The starting design is a 64-residue, largely helical minibinder that cannot be placed with confidence anywhere on its target. That target is an animal oxidized purine nucleoside triphosphate hydrolase, an enzyme that clears away damaged nucleotides.

Target sequence: MNQKLKKLTLIMIVKQAERQVLLGMKKRGFGEGWWNGFGGKVQEGESIAECAKRETQEECGLVMEEYYQIGHMLFEFVGDPVLLDVTVFRCDKYSGAVTESEEMRPKWFSFDEVPFDKMWPDDKLWYPLLFKNQKFKADYLFEGHHKILRENIVHVDQFD

Starting binder sequence: SPEEYLKFFTPEQLEEIRYMQMFLGMMYFFGVLDDDDDDDEDDEDMKNMNFEEFVKYIYKLLNQ

Folding the sequences together gives this model.
Amino acid sequence: MNQKLKKLTLIMIVKQAERQVLLGMKKRGFGEGWWNGFGGKVQEGESIAECAKRETQEECGLVMEEYYQIGHMLFEFVGDPVLLDVTVFRCDKYSGAVTESEEMRPKWFSFDEVPFDKMWPDDKLWYPLLFKNQKFKADYLFEGHHKILRENIVHVDQFD
Amino acid sequence: SPEEYLKFFTPEQLEEIRYMQMFLGMMYFFGVLDDDDDDDEDDEDMKNMNFEEFVKYIYKLLNQ
Repeated sequence: MNQKLKKLTLIMIVKQAERQVLLGMKKRGFGEGWWNGFGGKVQEGESIAECAKRETQEECGLVMEEYYQIGHMLFEFVGDPVLLDVTVFRCDKYSGAVTESEEMRPKWFSFDEVPFDKMWPDDKLWYPLLFKNQKFKADYLFEGHHKILRENIVHVDQFD
Repeated sequence: SPEEYLKFFTPEQLEEIRYMQMFLGMMYFFGVLDDDDDDDEDDEDMKNMNFEEFVKYIYKLLNQ
């Protein structure tokens, strides 16, 4: 089987004391109306950490000052050789002001009010670990675009 | 107008189309889709469609 590995970053900006997480909604085009953390594909010549910082600033205006990996997720899709390899960062310390752009509307959500029905279906499975500041690994098998056939999510003490 | 194409689909079909658009939007936004396999001009137009425009696009694709 010849897999097509795609390495992505996902940045979760959290205010733990206020129990809030920053999400962005795409304002137009594909993905309009859906909420997610920030991130994107690692560019040529760019480290994963450099990608995380660049994407955060581009998408919500913030500059991450302290962040760390909190998750590693693998997504497989039935009948598709693509493997999404997602490094999840958590950022608790940043500078700048949250800025709405032409493409993205960022918004703070209480942990108890995260709009999971407007997000990828796996998010409700791992966000509880994110909110407890627990490191995790996850593997998902999707059928189509939203149906999860299998999930495995575990707490880990460290990443390799 | 693109909104008139919504009536050709059941609510369940529209939900599936919305998930498809979300999935493709994330794949384009995160750079997962292989640019070498696609016509850049057509991809640019498609990925910028709002939901109603995408529904119209799907309708026309199915009725070729």

All structures and binding effects described here come from computation, not experiment. Each trial makes one or more swaps in the template, meaning the best binder so far, and is judged against it.

Trial 1 swaps M to S at position 26, and predicted affinity is about the same. In the variant, S26 on the binder's second helix rests against target W120 and hydrogen bonds to it. The template offers no reliable pose for comparison, and the modelled bond brings no clear advantage, so the swap is not kept.

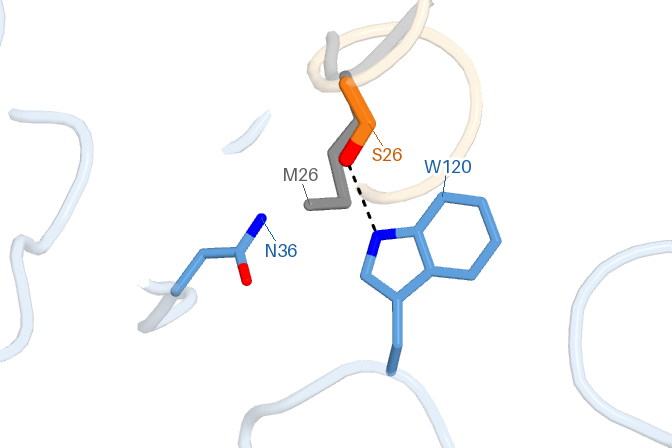
M to S at binder position 26, with the old side chain in gray, the new one in orange, and target N36 and W120 in blue. These views use one predicted model apiece and draw its polar contacts as dashes; the text counts only contacts that most of the models share.

Trial 2 swaps Q to H at position 21, and predicted affinity rises. The binder now has a defined pose, in which H21, also on the second helix, lies against target F30 and hydrogen bonds with the backbone of target G31, including a main-chain pairing. A flat imidazole ring plausibly suits the aromatic side chain of this target loop better than a flexible amide does. This design becomes the template.

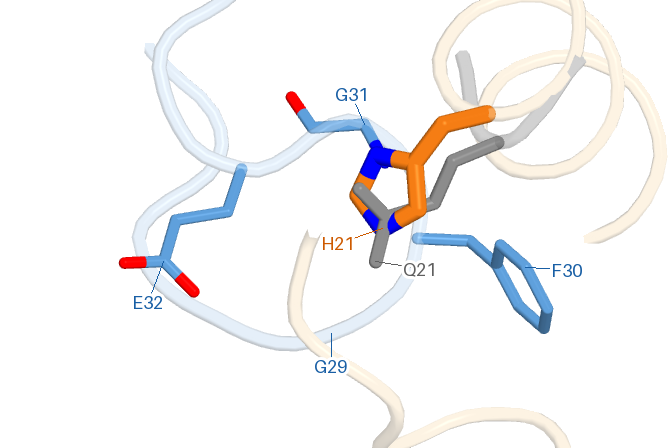
Q to H at binder position 21, beside target G29, F30, G31 and E32.

Trial 3 combines F to H at position 29 with F to W at position 54. Predicted affinity is higher, and both swaps carry forward. Binder H29 keeps the old ring's packing against target E59 and M104 and adds a hydrogen bond to E59, which phenylalanine cannot supply. On the fourth helix, W54 meets target F30 as before, with a broader ring. Elsewhere, binder E16 reaches target H146, while binder M26 leaves target N36. Either swap could account for the gain.

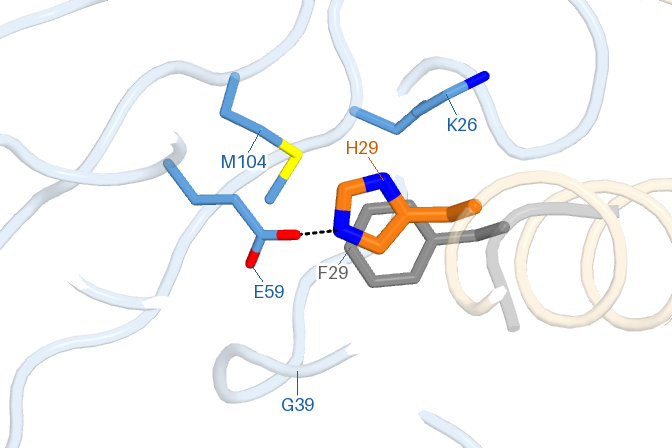
F to H at binder position 29, with target K26, G39, E59 and M104.

Trial 4 swaps K to P at position 7, I to L at position 17, D to G at position 34 and K to Q at position 56. Predicted affinity rises, so all four join the template. None of the new residues touches the target steadily, and of the old ones only loop residue D34 grazes it, at K41. Binder K47 and N50 gain contact with target F30 and E32 respectively, while binder R18 and M49 loosen from target W34 and F30. The contacts do not clearly explain the gain, which may be indirect.

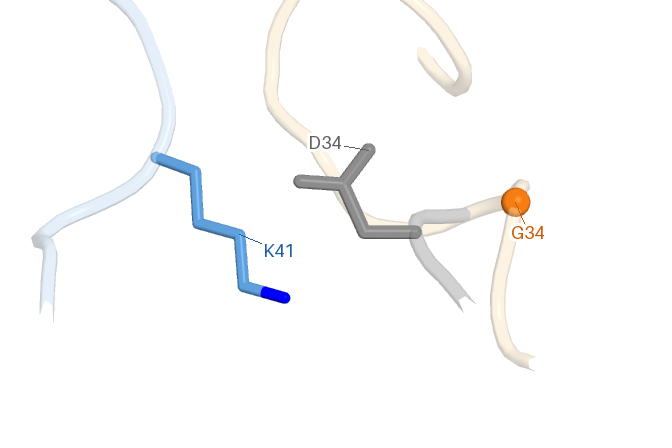
D to G at binder position 34, near target K41.

In trial 5, R to V at position 18 comes with V to A at position 32, and predicted affinity falls. Binder V18 packs against target W34, which the arginine only brushes. Loop residue A32 still meets target K6 and L8 and adds a backbone hydrogen bond to K6. However, binder E16, K47 and N50 lose packing, even as M49 regains its hold on target F30. Those losses, or alanine's smaller surface, may outweigh the gains. The template stands.

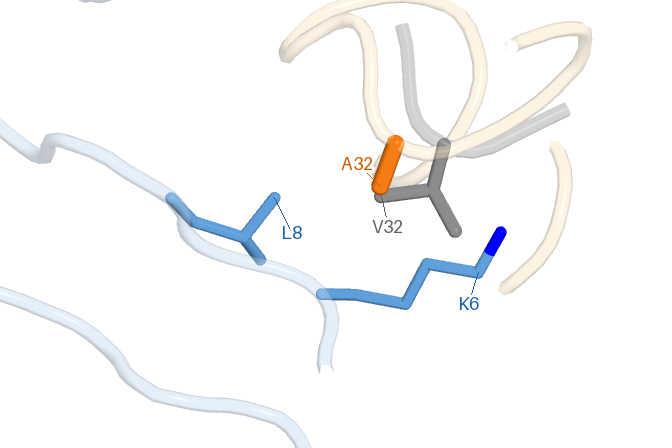
V to A at binder position 32, with target K6 and L8.

Trial 6 swaps F to K at position 30, leaving predicted affinity essentially unchanged. The binder's own F30, on the second helix, lies against target L8, G39 and G40. Lysine gives up L8 but stays on the glycines and hydrogen bonds with the backbone of target G39 and K41. Polar contacts seem to compensate for lost hydrophobic packing, and the template keeps its phenylalanine.

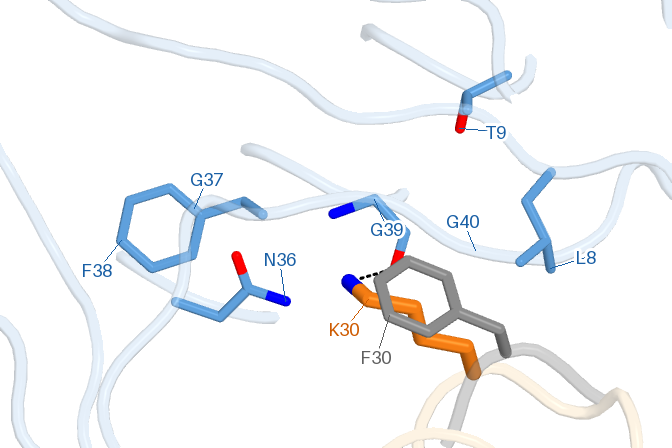
F to K at binder position 30, among target L8, T9 and N36 through G40.

Trial 7 pairs E to V at position 16 with F to Q at position 30. Predicted affinity holds about level. On the second helix, V16 merely skims target H146, whereas glutamate packs and hydrogen bonds with both H145 and H146. Binder Q30 retains contact with target L8 and G40 and bonds to the backbone of T9. That bond, or binder M49 settling onto target F30, may offset the loss, or the glutamate's bonds may simply be worth little. Neither swap is kept.

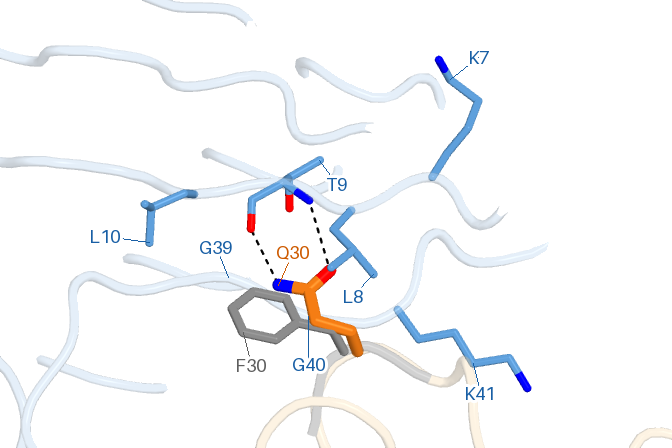
F to Q at binder position 30, with target L8, T9, G39 and G40.

With H to D at position 21 in trial 8, predicted affinity is lower. Aspartate makes the same kinds of contact with target F30 and G31, so the contacts alone do not explain the drop. One reasonable inference is that a small, charged carboxylate is a poorer neighbor for a phenyl ring and costs more to strip of water. H21 stays in the template.

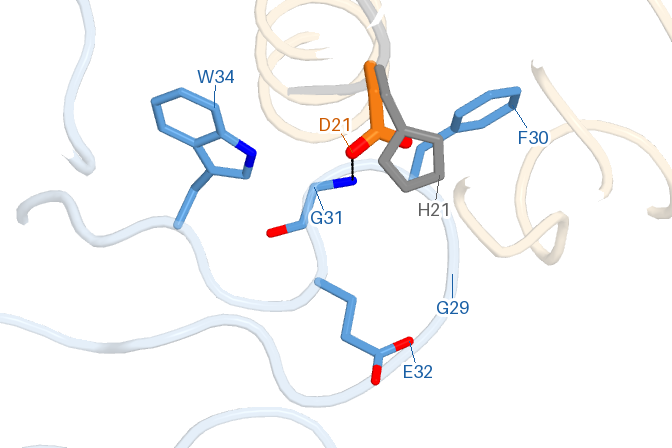
H to D at binder position 21, beside target F30, G31, E32 and W34.

Trial 9 swaps Y to Q at position 19, and predicted affinity falls. From the second helix, tyrosine spans target W34, P121, H145 and H146, while glutamine reaches only H146. Binder E16 also loses its bond to the backbone of target H145. A broad aromatic side chain appears to bridge this cluster of rings in a way that a slender amide cannot, and Y19 is retained.

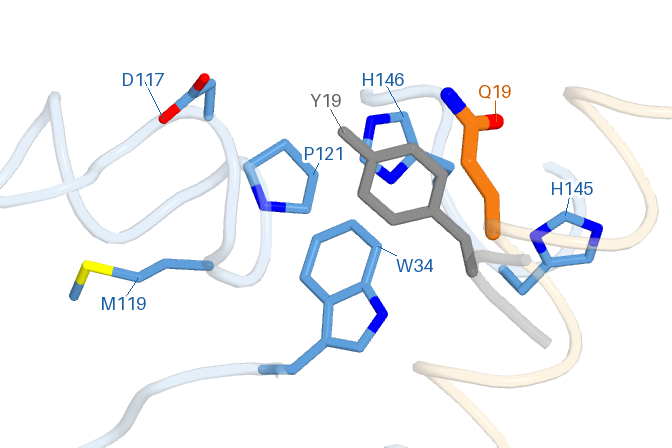
Y to Q at binder position 19, with target W34, P121, H145 and H146.

Trial 10 brings together F to L at position 23 and G to L at position 25. Predicted affinity is far lower, and the binder no longer has a dependable pose. In the template's second helix, F23 nestles among target F77, L84, W120 and H145, while G25 just grazes target F30 and G31. Leucine might underfill the first site or crowd the second, but the trial cannot separate these possibilities. Both swaps are dropped.

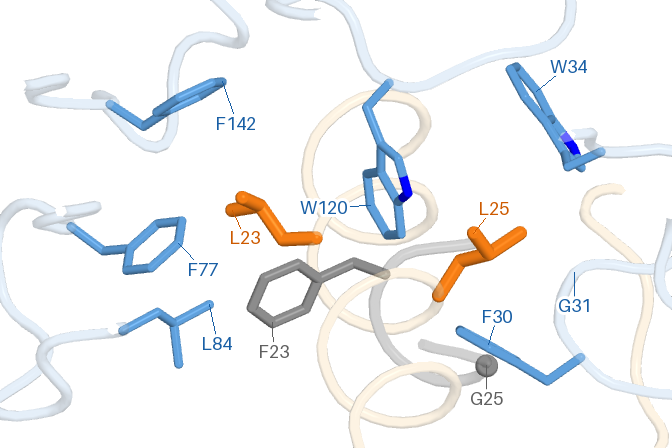
F to L at binder position 23 and G to L at position 25, with target F30, G31, F77, L84 and W120.

Trial 11 swaps M to S at position 26 in the current template, and predicted affinity rises. Methionine only packs against target W120, whereas serine both packs and hydrogen bonds there. Binder M27 also gains contact with W120, and binder H29 with target M104, suggesting that the smaller residue lets the helix seat more snugly. The same swap makes no clear difference in trial 1, so its value probably depends on the swaps adopted since. S26 enters the template.

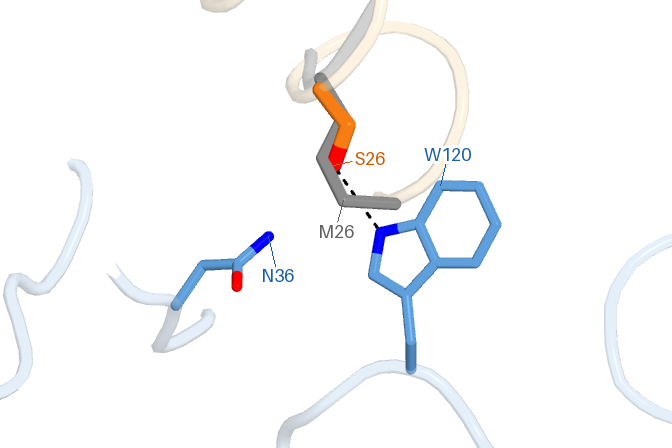
M to S at binder position 26, next to target N36 and W120.

In trial 12, Y to S at position 19 accompanies M to I at position 22, and predicted affinity falls sharply. Binder S19 keeps target H145 and H146, even bonding to the latter, but loses W34 and P121. One helical turn along, I22 holds target W34 without reaching W120 as methionine does. Binder E16 also slips from target G144 and H145. The shorter side chains probably leave too much aromatic surface uncovered, and the template is unchanged.

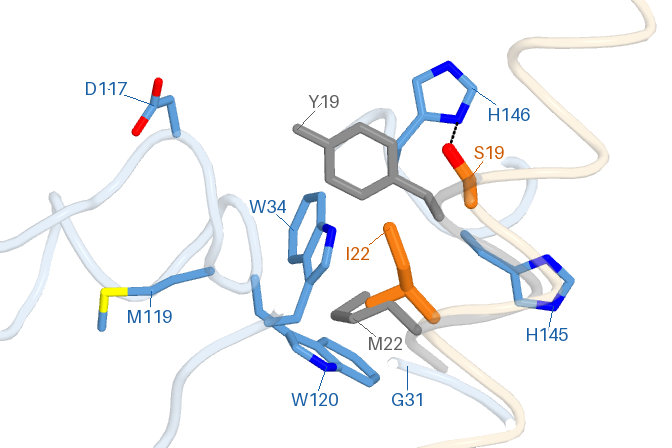
Y to S at binder position 19 and M to I at position 22, with target W34, W120, H145 and H146.

Trial 13 swaps F to Y at position 23, G to T at position 25, F to Q at position 30 and K to W at position 47. Predicted affinity is much lower, with no trustworthy pose, and nothing carries forward. In the template, binder F23 sits against target F77, W120 and H145, binder F30 lies among target L8, L10, N36, F38 and G39, and third-helix K47 holds target F30. Since glutamine at position 30 is tolerated in trial 7, suspicion leans toward the others. As in trial 10, positions 23 and 25 change together, though neither can be singled out.

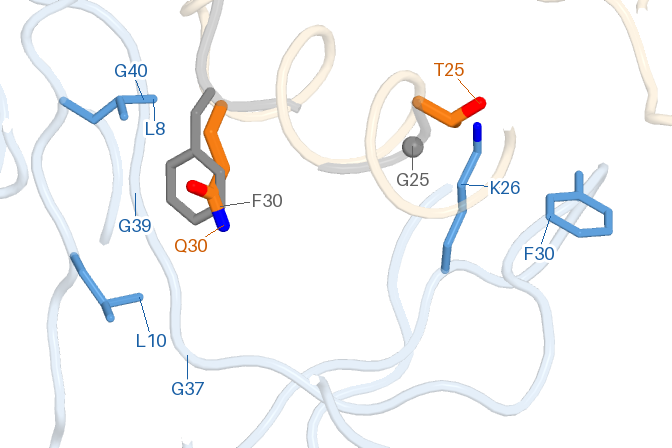
F to Q at binder position 30 and G to T at position 25, with target L8, L10, F30 and G39.

Trial 14 swaps H to G at position 29, giving lower predicted affinity. Histidine hydrogen bonds to target E59 and the backbone of G39 and packs against E59 and M104. Glycine retains only a glancing touch on G39. The lost contacts are the likely cause, perhaps along with glycine's tendency to loosen a helix. The template keeps H29.

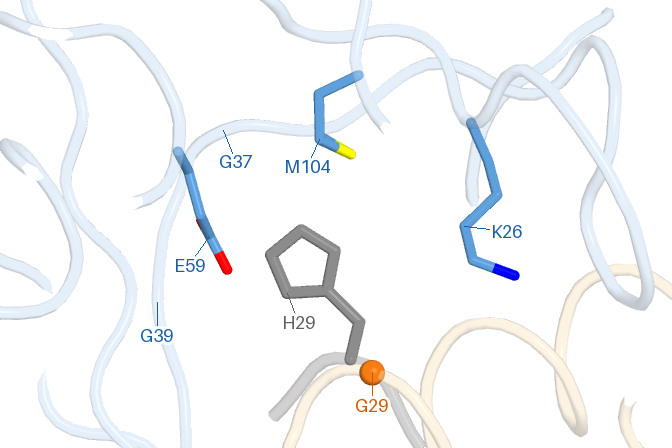
H to G at binder position 29, with target G39, E59 and M104.

Trial 15 swaps E to L at position 15, L to M at position 24, S to V at position 26 and M to I at position 49. Predicted affinity falls. Binder L15 and M24 keep their respective partners, target H146 and F30, and loop residue I49 engages target F30 more fully. V26 still touches target W120 but has no hydroxyl to bond with it, and binder M27, H29 and K47 each lose packing. Undoing the contacts gained in trial 11 is a plausible cause, though it is not isolated here. These swaps are set aside.

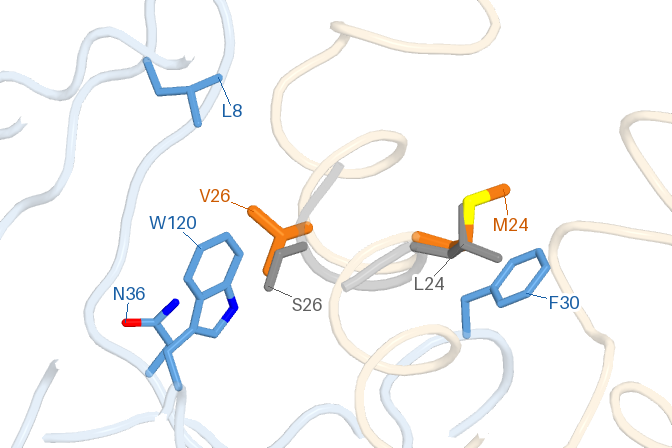
S to V at binder position 26 and L to M at position 24, with target L8, F30, N36 and W120.

Trial 16 swaps R to I at position 18, M to E at position 20, M to R at position 46 and M to R at position 49. Predicted affinity falls steeply, and the binder cannot be placed reliably. In the template, R18 leans on target W34 near the like-charged K118, M20 lies against target H145, and M46 and, faintly, M49 meet target F30. Turning three methionines into charged residues may spoil this packing or the binder's own fold, but no single swap can be blamed. None is adopted.

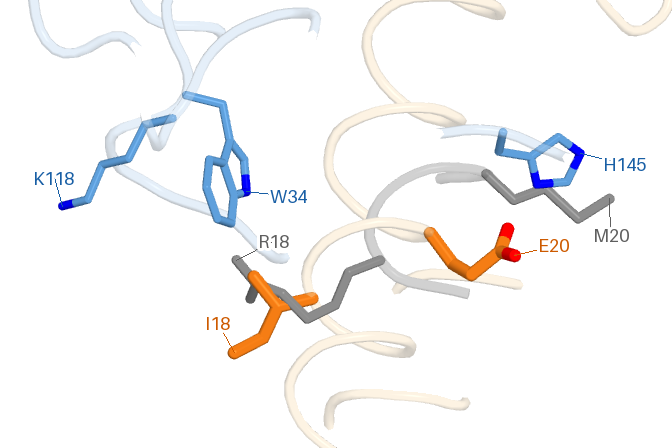
M to E at binder position 20 and R to I at position 18, with target W34, K118 and H145.

The best design overall is the template from trial 11, which has a confidently modelled interface and far higher predicted affinity than the start. It carries P7, L17, H21, S26, H29, G34, W54 and Q56.

Final binder sequence: SPEEYLPFFTPEQLEELRYMHMFLGSMYHFGVLGDDDDDDEDDEDMKNMNFEEWVQYIYKLLNQ

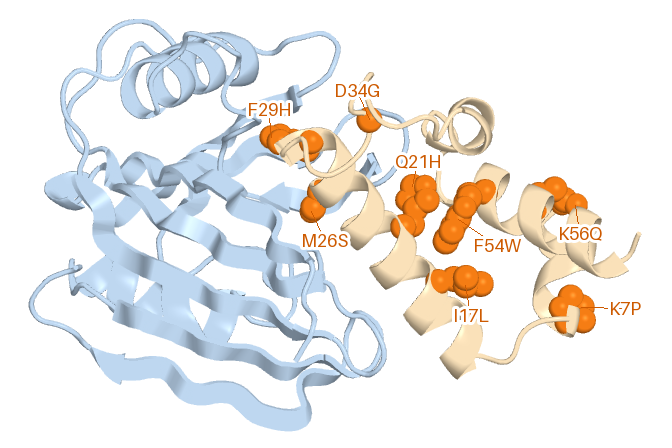
The whole final complex, with the target in pale blue, the binder in pale orange, and side chains that differ from the start as orange spheres.

Against this target, the predictions favor a binder whose second helix carries most of the interface and covers the target's aromatic residues. They favor a broad ring at binder position 19 to span target W34, P121, H145 and H146, and histidine over glutamine or aspartate at position 21, beside target F30 and G31. Well-placed polar groups complement this packing: a small hydroxyl at position 26 for target W120, once the rest of the interface supports it, and histidine at position 29 for target E59 and G39. Binder position 30 is more forgiving and accepts long polar side chains.

Evidence from grouped swaps is less certain, but it supports keeping binder M22 and F23 against target W120 and its neighbors, a tiny G25, an uncharged M20, and hydrophobic M46 and W54 around target F30. The predictions argue against shrinking binder Y19 or H29 and against an acid at position 21. More tentatively, they disfavor bulk at position 25 and charges in place of the interface methionines.